Designing a small helical binder for a DUF1687 domain protein

How can a few helices hold a surface that mixes greasy, polar and charged groups? This site, on a DUF1687 domain protein from Eurotiales, offers aromatic rings and prolines to cover, alongside acids and amides that need new partners if they lose their water.

The target sequence is: MVFRFPKSLDPITLFHSPALASSKRAHTILRQAAAVASETATEDQASDHLEHAKRQRGEFQLEVTTAPPTPDQLRNILDYVGGGVKPSDLVQGAKDAKDALELFKKDEGKFVRPVTVDWTHGKAVVGDNESEILKMVHQLDVD

The starting binder, 68 residues long, is: SEREEYRRRRREFEEMAEYVEENPEDPEAEKEFRRWFFRNYLRIRNPEYQREFMRMFREFMRRLRRRQ

This is the structural model for those sequences.
Amino acid sequence: MVFRFPKSLDPITLFHSPALASSKRAHTILRQAAAVASETATEDQASDHLEHAKRQRGEFQLEVTTAPPTPDQLRNILDYVGGGVKPSDLVQGAKDAKDALELFKKDEGKFVRPVTVDWTHGKAVVGDNESEILKMVHQLDVD
Amino acid sequence: SEREEYRRRRREFEEMAEYVEENPEDPEAEKEFRRWFFRNYLRIRNPEYQREFMRMFREFMRRLRRRQ
């Protein structure tokens, strides 16, 4: 059997709350980014420009969910966020990552939304900061 | 069935993990494996299967890092 990895888009998850203006903004930013990425890929084929290759590699599969993360997913998100994001920014009242997981298991409603996750690259953005979200989904694999 | 689908994903995991271990010089293999893994992991509906699949992934990644 000839081994090969299936060609596929990166899965990006938005943990969304339709009741929150910040989450609606994050959702709009992500939908617009997905649309721009598709339009840029079409123009790349017509224009034959190297700068457009970065945008084609930035195409992604957006999944929007109102379900809470699983405990394993929350563990990953806590690991993915940078040093500028405190555990309390992801789980209300959390003092550290272990406490965040314990509080979340008792009350999933303590999980803060919106949160955008790039599972493949291990990155997460908390909140609706447009530049942070766009940096995540427009950043090409630097490896 | 759900069980058969999970067993198929598990077999594919083992094949792809073996490729990554046998090709340490291929810098894209680990990235492609992670991409494949999360696409499959997120589609598993059964919580017990999903937890097992993640546990397998974490054990594999630990083993892979020990080779460094």

The complexes described here are models, and every binding outcome is computed from them, not measured.

At the start, the binder's first helix and the early part of its second surround target F3, F5 and P6. The rest of the second helix crosses target S8 to P11, W119 and T120, while the third meets target D72, R75 and N76. All mutations are in the binder, and each mutant is built on, and compared with, the best design so far.

Mutant 1. Does the version with E32L, F38V, R39Q and R58Q have improved predicted binding? Prediction: no, binding declines sharply. Binder R58 forms a salt bridge with target D72 and hydrogen bonds to its backbone and to N76; the shorter, neutral glutamine only grazes N76. On the binder's second helix, Q39 gives up target S8, L32 stays on F5, and V38 adds P11 and T120 to W119. Lost polar contacts may matter, but the mutations share the blame.

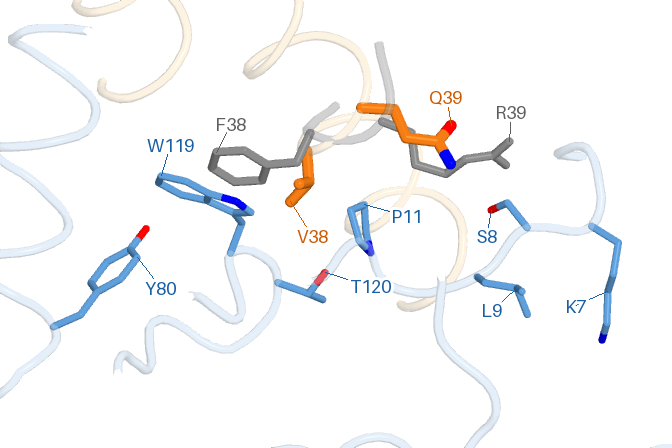
Binder mutations F38V and R39Q near target S8, P11, W119 and T120, with old side chains gray, new ones orange and target residues blue. Here and below, any dashes link polar atoms that lie close in one sampled model; the text follows the consensus of the predictions, so the two can differ.

Mutant 2. What is your call on A29K, R34Y, R35S and L42P: keep, cut or indifferent? Prediction: cut; binding worsens greatly. The model finds no reliable placement for this binder. In the starting design, binder R34 hydrogen-bonds to the backbone of target T120, R35 pairs with D10, and L42 covers P11 and W119. Serine cannot supply the charge, and proline tends to disrupt a helix, so there are several plausible causes.

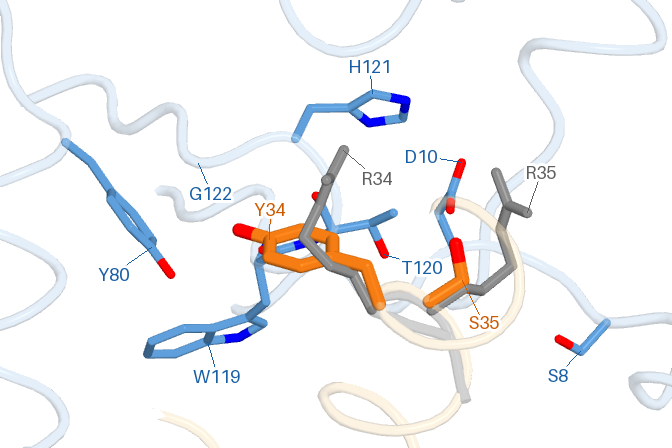
R35S and R34Y, laid onto the earlier design's pose, near target D10, W119 and T120.

Mutant 3. Do E15R, Y19N, V20L and F38Y weaken or strengthen the modelled grip? Prediction: they weaken it considerably. Binder Y19 lies against target F3 and F5, whereas the polar N19 keeps only F3, and R15 makes no lasting contact. Binder L20 now reaches target F5, and Y38 gains a hydrogen bond to target Y80, but binder W36 leaves target P6. New contacts do not guarantee a better design.

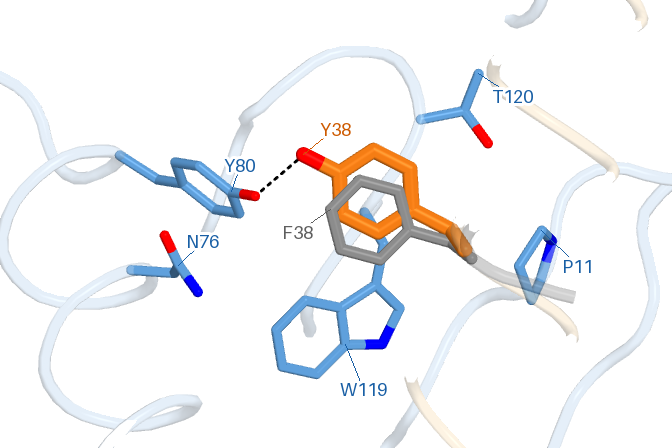
F38Y with target Y80, W119 and T120.

Mutant 4. Is the target expected to be bound less tightly after Q50M? Prediction: yes, much less tightly. Binder Q50, on the third helix, only brushes target T70 and Q73, yet with methionine the binding position becomes uncertain. An amide may suit this polar edge better than a greasy chain, though such faint contacts do not explain so large an effect.

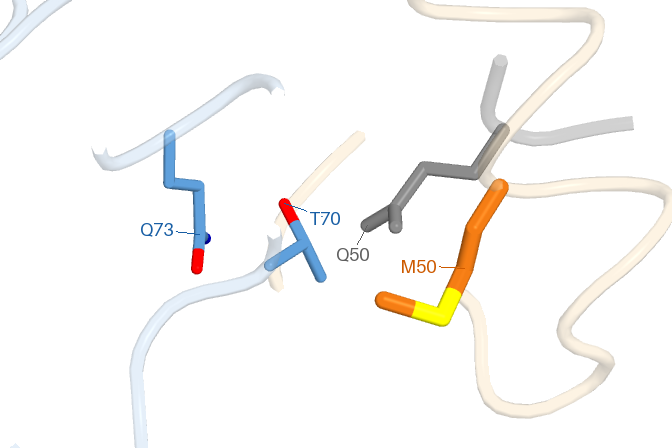
Q50M beside target T70 and Q73.

Mutant 5. How would predicted binding shift with E15L, R34K, L42T and R58Q? Prediction: it would likely weaken a great deal. Binder L15 gains target F3, and T42 trades packing on target P11 for a hydrogen bond to E63. Meanwhile, binder K34 loses the arginine's bond to the target T120 backbone, and Q58 again gives up the bonds to target D72 and N76. The losses seem to outweigh the gains, though no single cause is isolated.

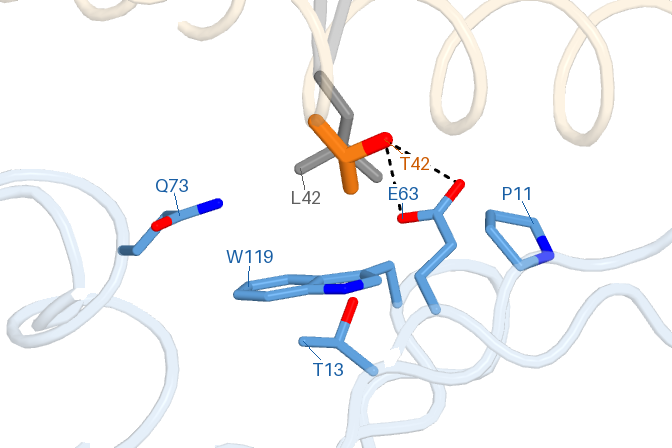
L42T among target P11, E63 and W119.

Mutant 6. Do K31R, F33Y, R34K and Y41R improve predicted binding? Prediction: no, it falls steeply. No dependable complex emerges to inspect. Before mutation, binder K31 pairs with target D141, F33 rests on F5, R34 bonds to T120, and Y41 lies against Q73. Three of these swaps look conservative, but similar side chains can still differ in shape and hydrogen bonding, and any of the four could be responsible.

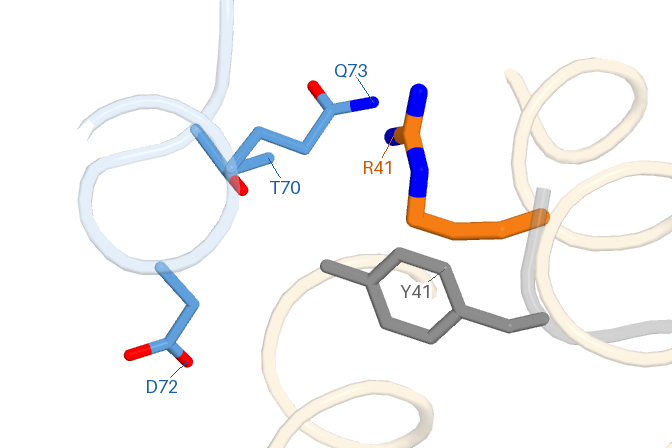
Y41R near target T70, D72 and Q73.

Mutant 7. Should we keep or cut V20L, K31R, F38Q and R51L, or does it make no difference? Prediction: cut; binding is far poorer. The model cannot settle on an arrangement. The mutations replace the binder ring that covers target W119 with a polar amide, and remove a positive charge near target D72. Both are chemically plausible costs, but they cannot be separated from the changes at binder positions 20 and 31.

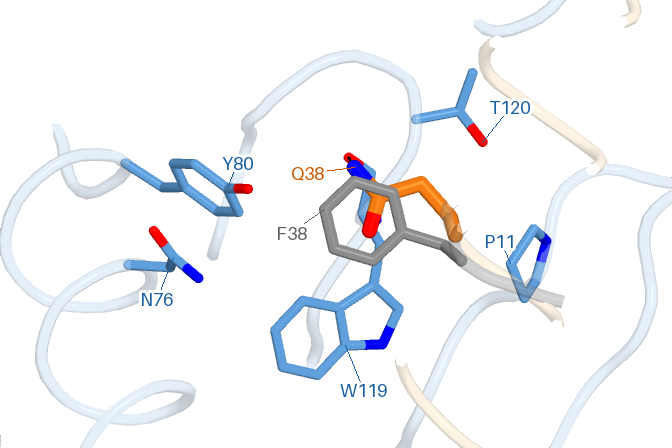
F38Q near target P11, W119 and T120.

Mutant 8. Does F38V alone loosen or tighten the predicted grip? Prediction: it loosens it. Binder F38 packs against target W119, and valine touches P11 and T120 as well. However, binder R35, W36 and R39 lose packing on target T120, P6 and S8, respectively, despite new polar contacts elsewhere. Valine is smaller and less comfortable in a helix, so it may seat this stretch less well even while touching more residues.

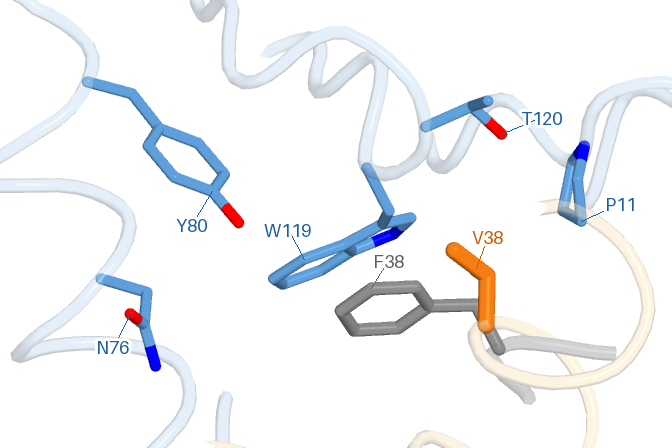
F38V with target P11, W119 and T120.

Mutant 9. Will the modelled hold be looser after M16Y, E28A, R35H and Y41F? Prediction: yes, far looser. Removing binder E28 should ease repulsion from target D141, but no convincing docked structure results. Binder M16 normally fits against target F3, F5 and P6, where a rigid ring may be awkward. Histidine at binder position 35, shorter and mostly neutral, is also an unlikely substitute in the salt bridge to target D10. Neither explanation is tested alone.

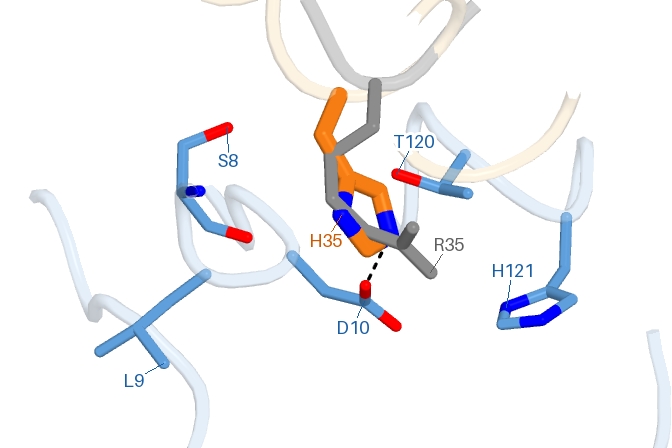
R35H near target L9, D10 and T120.

Mutant 10. Which way would computed binding move if the binder took on R51N? Prediction: it would probably weaken markedly. Binder R51 has only a glancing contact with target D72, and asparagine holds no stable contact at all. On the neighboring helix, binder L42 also comes away from target P11 and W119. Asparagine may be too short for this position or unsettle the helix; the local contact alone does not account for the size of the loss.

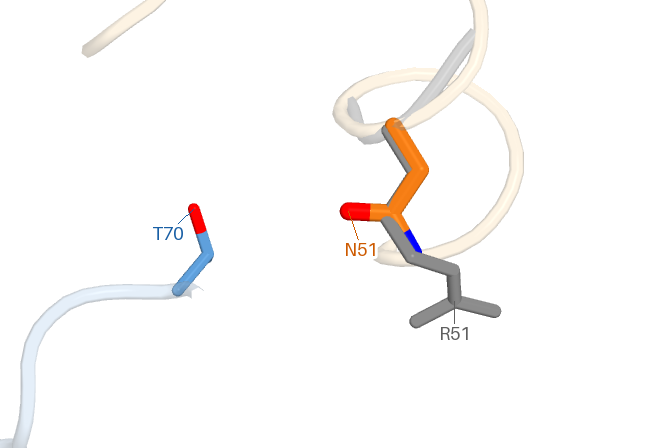
R51N near target T70, with the old binder laid onto the new pose.

Mutant 11. Is predicted binding better in the M54Y version? Prediction: no, it is much worse. Binder M54 packs against target D72, while tyrosine moves over to N76 and hydrogen-bonds to it. Binder Y41 gains hydrogen bonds too, but R34 loses its bond to the target T120 backbone and W36 leaves target P6. The bulky ring perhaps shifts the binder, buying local contacts at the expense of distant ones.

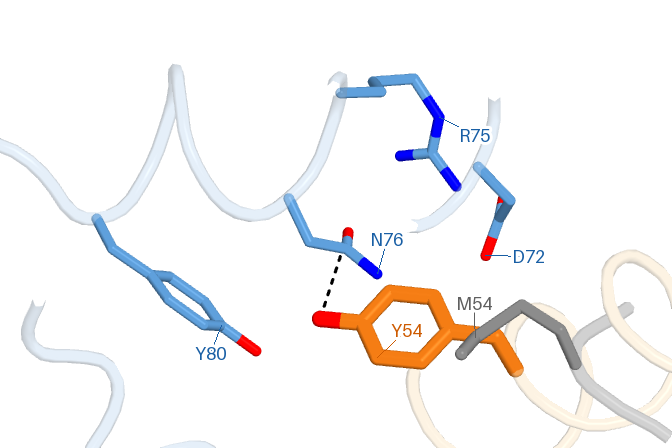
M54Y with target D72, R75 and N76.

Mutant 12. Keep, cut or indifferent: what do you say to F33L? Prediction: cut; binding drops substantially. Binder F33 packs against target F5, which leucine scarcely reaches. Both side chains are hydrophobic, so the likely difference is the reach and flat face of the ring.

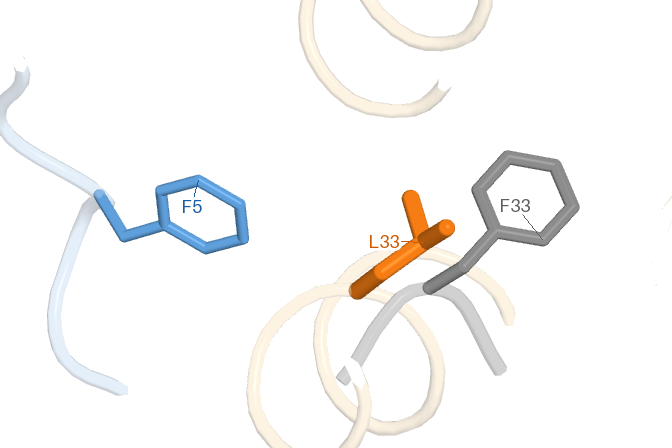
F33L beside target F5.

Mutant 13. Is the modelled grip weaker or stronger with A29I? Prediction: stronger. Binder position 29, early in the second helix, only skims target F5 with either alanine or isoleucine. A larger hydrophobic group beside that ring is chemically reasonable, but the contacts do not explain the gain. A29I is carried forward, and this mutant becomes the best design so far.

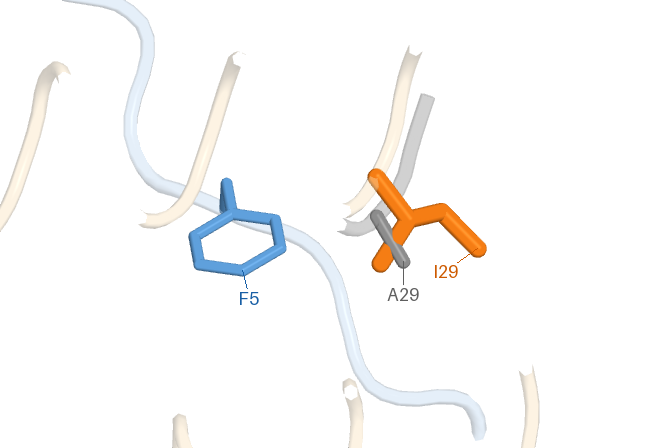
A29I beside target F5.

Mutant 14. Should we expect the target to be held less tightly after E32A, F38L, R39K and Y41R? Prediction: yes, by a wide margin. The binder adopts a different pose. Binder A32 no longer contacts target F5, and L38 leaves W119 for a patch including target A33, V36 and L134. Binder K39 moves from target S8, L9 and P11 to L140, and R41 from target Q73 to Q32. Together the mutations seem to erode the fit to the original site.

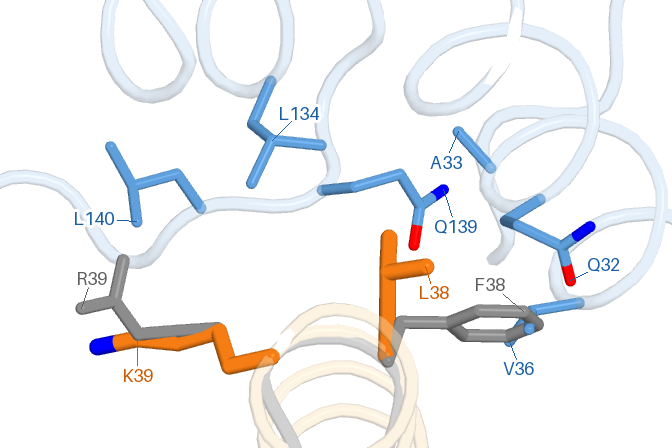
F38L and R39K near target Q32, V36, L134 and L140, with the old binder laid onto the new pose.

Mutant 15. How would R58W shift predicted binding? Prediction: it would likely weaken severely. Tryptophan removes the repulsion between binder R58 and target R75, but also the salt bridge to target D72 and the hydrogen bonds to D72 and N76. Here the ring hardly meets N76, so it appears to offer little in return. Binder R34 also loses a bond to the target W119 backbone.

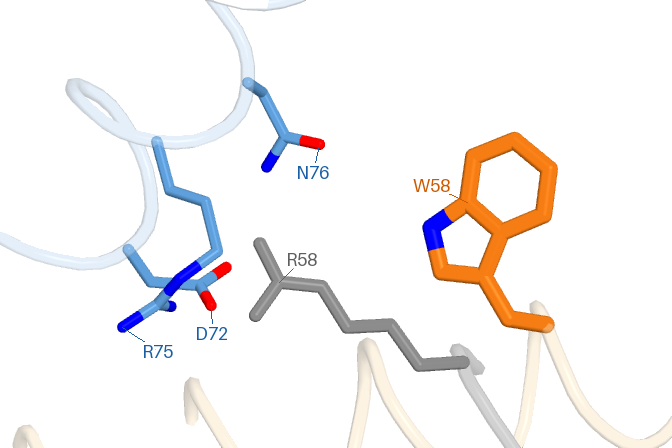
R58W near target D72, R75 and N76.

Mutant 16. Does the version with Y19V, R39T, R51H and R58W have improved predicted binding? Prediction: yes, binding improves. Binder V19 retains target F3 and F5, while T39 loses the arginine's packing on target S8 and P11 and its bond to the L9 backbone. Binder H51 now packs against target D72 and hydrogen-bonds to it. This time binder W58 lies across target D72, R75 and N76, with a hydrogen bond to N76. Since R58W does badly alone, its companions matter, perhaps because H51 takes over the bonding to D72. All four mutations are carried forward.

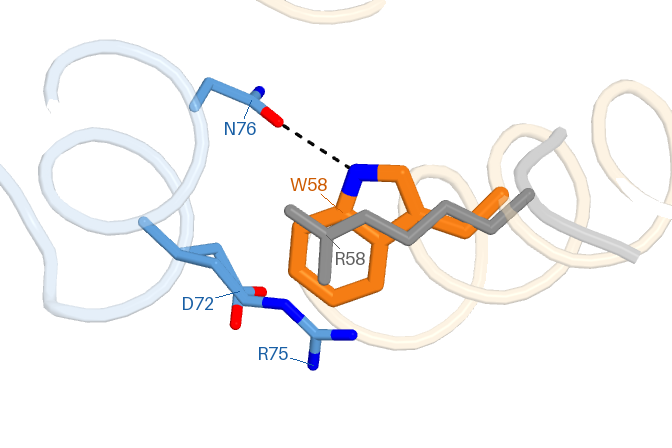
R58W with target D72, R75 and N76.

Mutant 17. What is your verdict on R34K: keep, cut or indifferent? Prediction: cut; binding suffers heavily. In the best design so far, binder R34 hydrogen-bonds to target Y80 and to the backbones of W119 and T120. With lysine, the model gives no trustworthy complex. Because the charge is unchanged, the likely requirement is arginine's broad guanidinium group, which can donate hydrogen bonds in several directions.

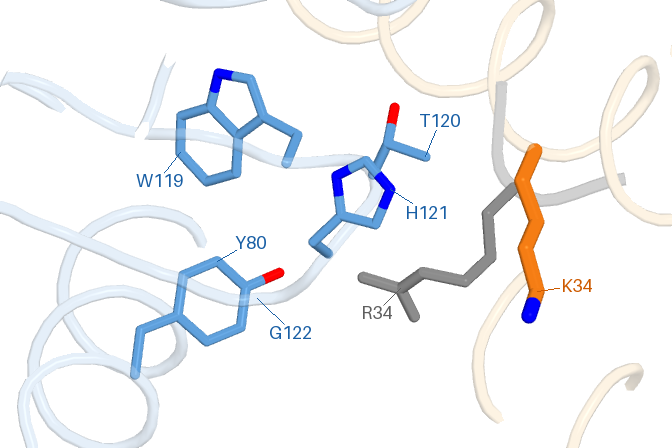
R34K near target Y80, W119 and T120.

The best design overall is mutant 16, carrying Y19V, A29I, R39T, R51H and R58W. It is predicted to bind far better than the starting design, and its interface is modelled with confidence.

Its sequence is: SEREEYRRRRREFEEMAEVVEENPEDPEIEKEFRRWFFTNYLRIRNPEYQHEFMRMFWEFMRRLRRRQ

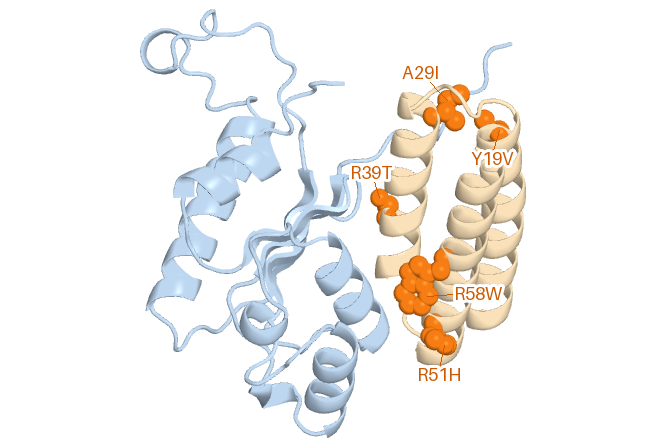
The final complex, with the target pale blue, the binder pale orange and side chains that differ from the start as orange spheres.

What, then, does this target want? Around target F3, F5 and P6, the predictions favor a hydrophobic cover from binder M16, V19, I29, F33 and W36. The ring at position 33 is preferred to leucine, and isoleucine at 29, which packs against target F5 in the final model, is preferred to alanine.

In the middle of the site, they favor arginine at binder position 34 for target Y80 and the W119 and T120 backbones, and phenylalanine at 38 for target W119. Binder R35 pairs with target D10 and L42 covers target P11, though neither is tested alone. At the polar end, they favor keeping binder Q50 and M54, with H51 and W58 bonding to target D72 and N76 as part of the set that includes V19 and T39.

The predictions argue against trading binder R34 for lysine, shrinking F33 or F38, making the single changes Q50M, R51N or M54Y, and introducing W58 without its companions.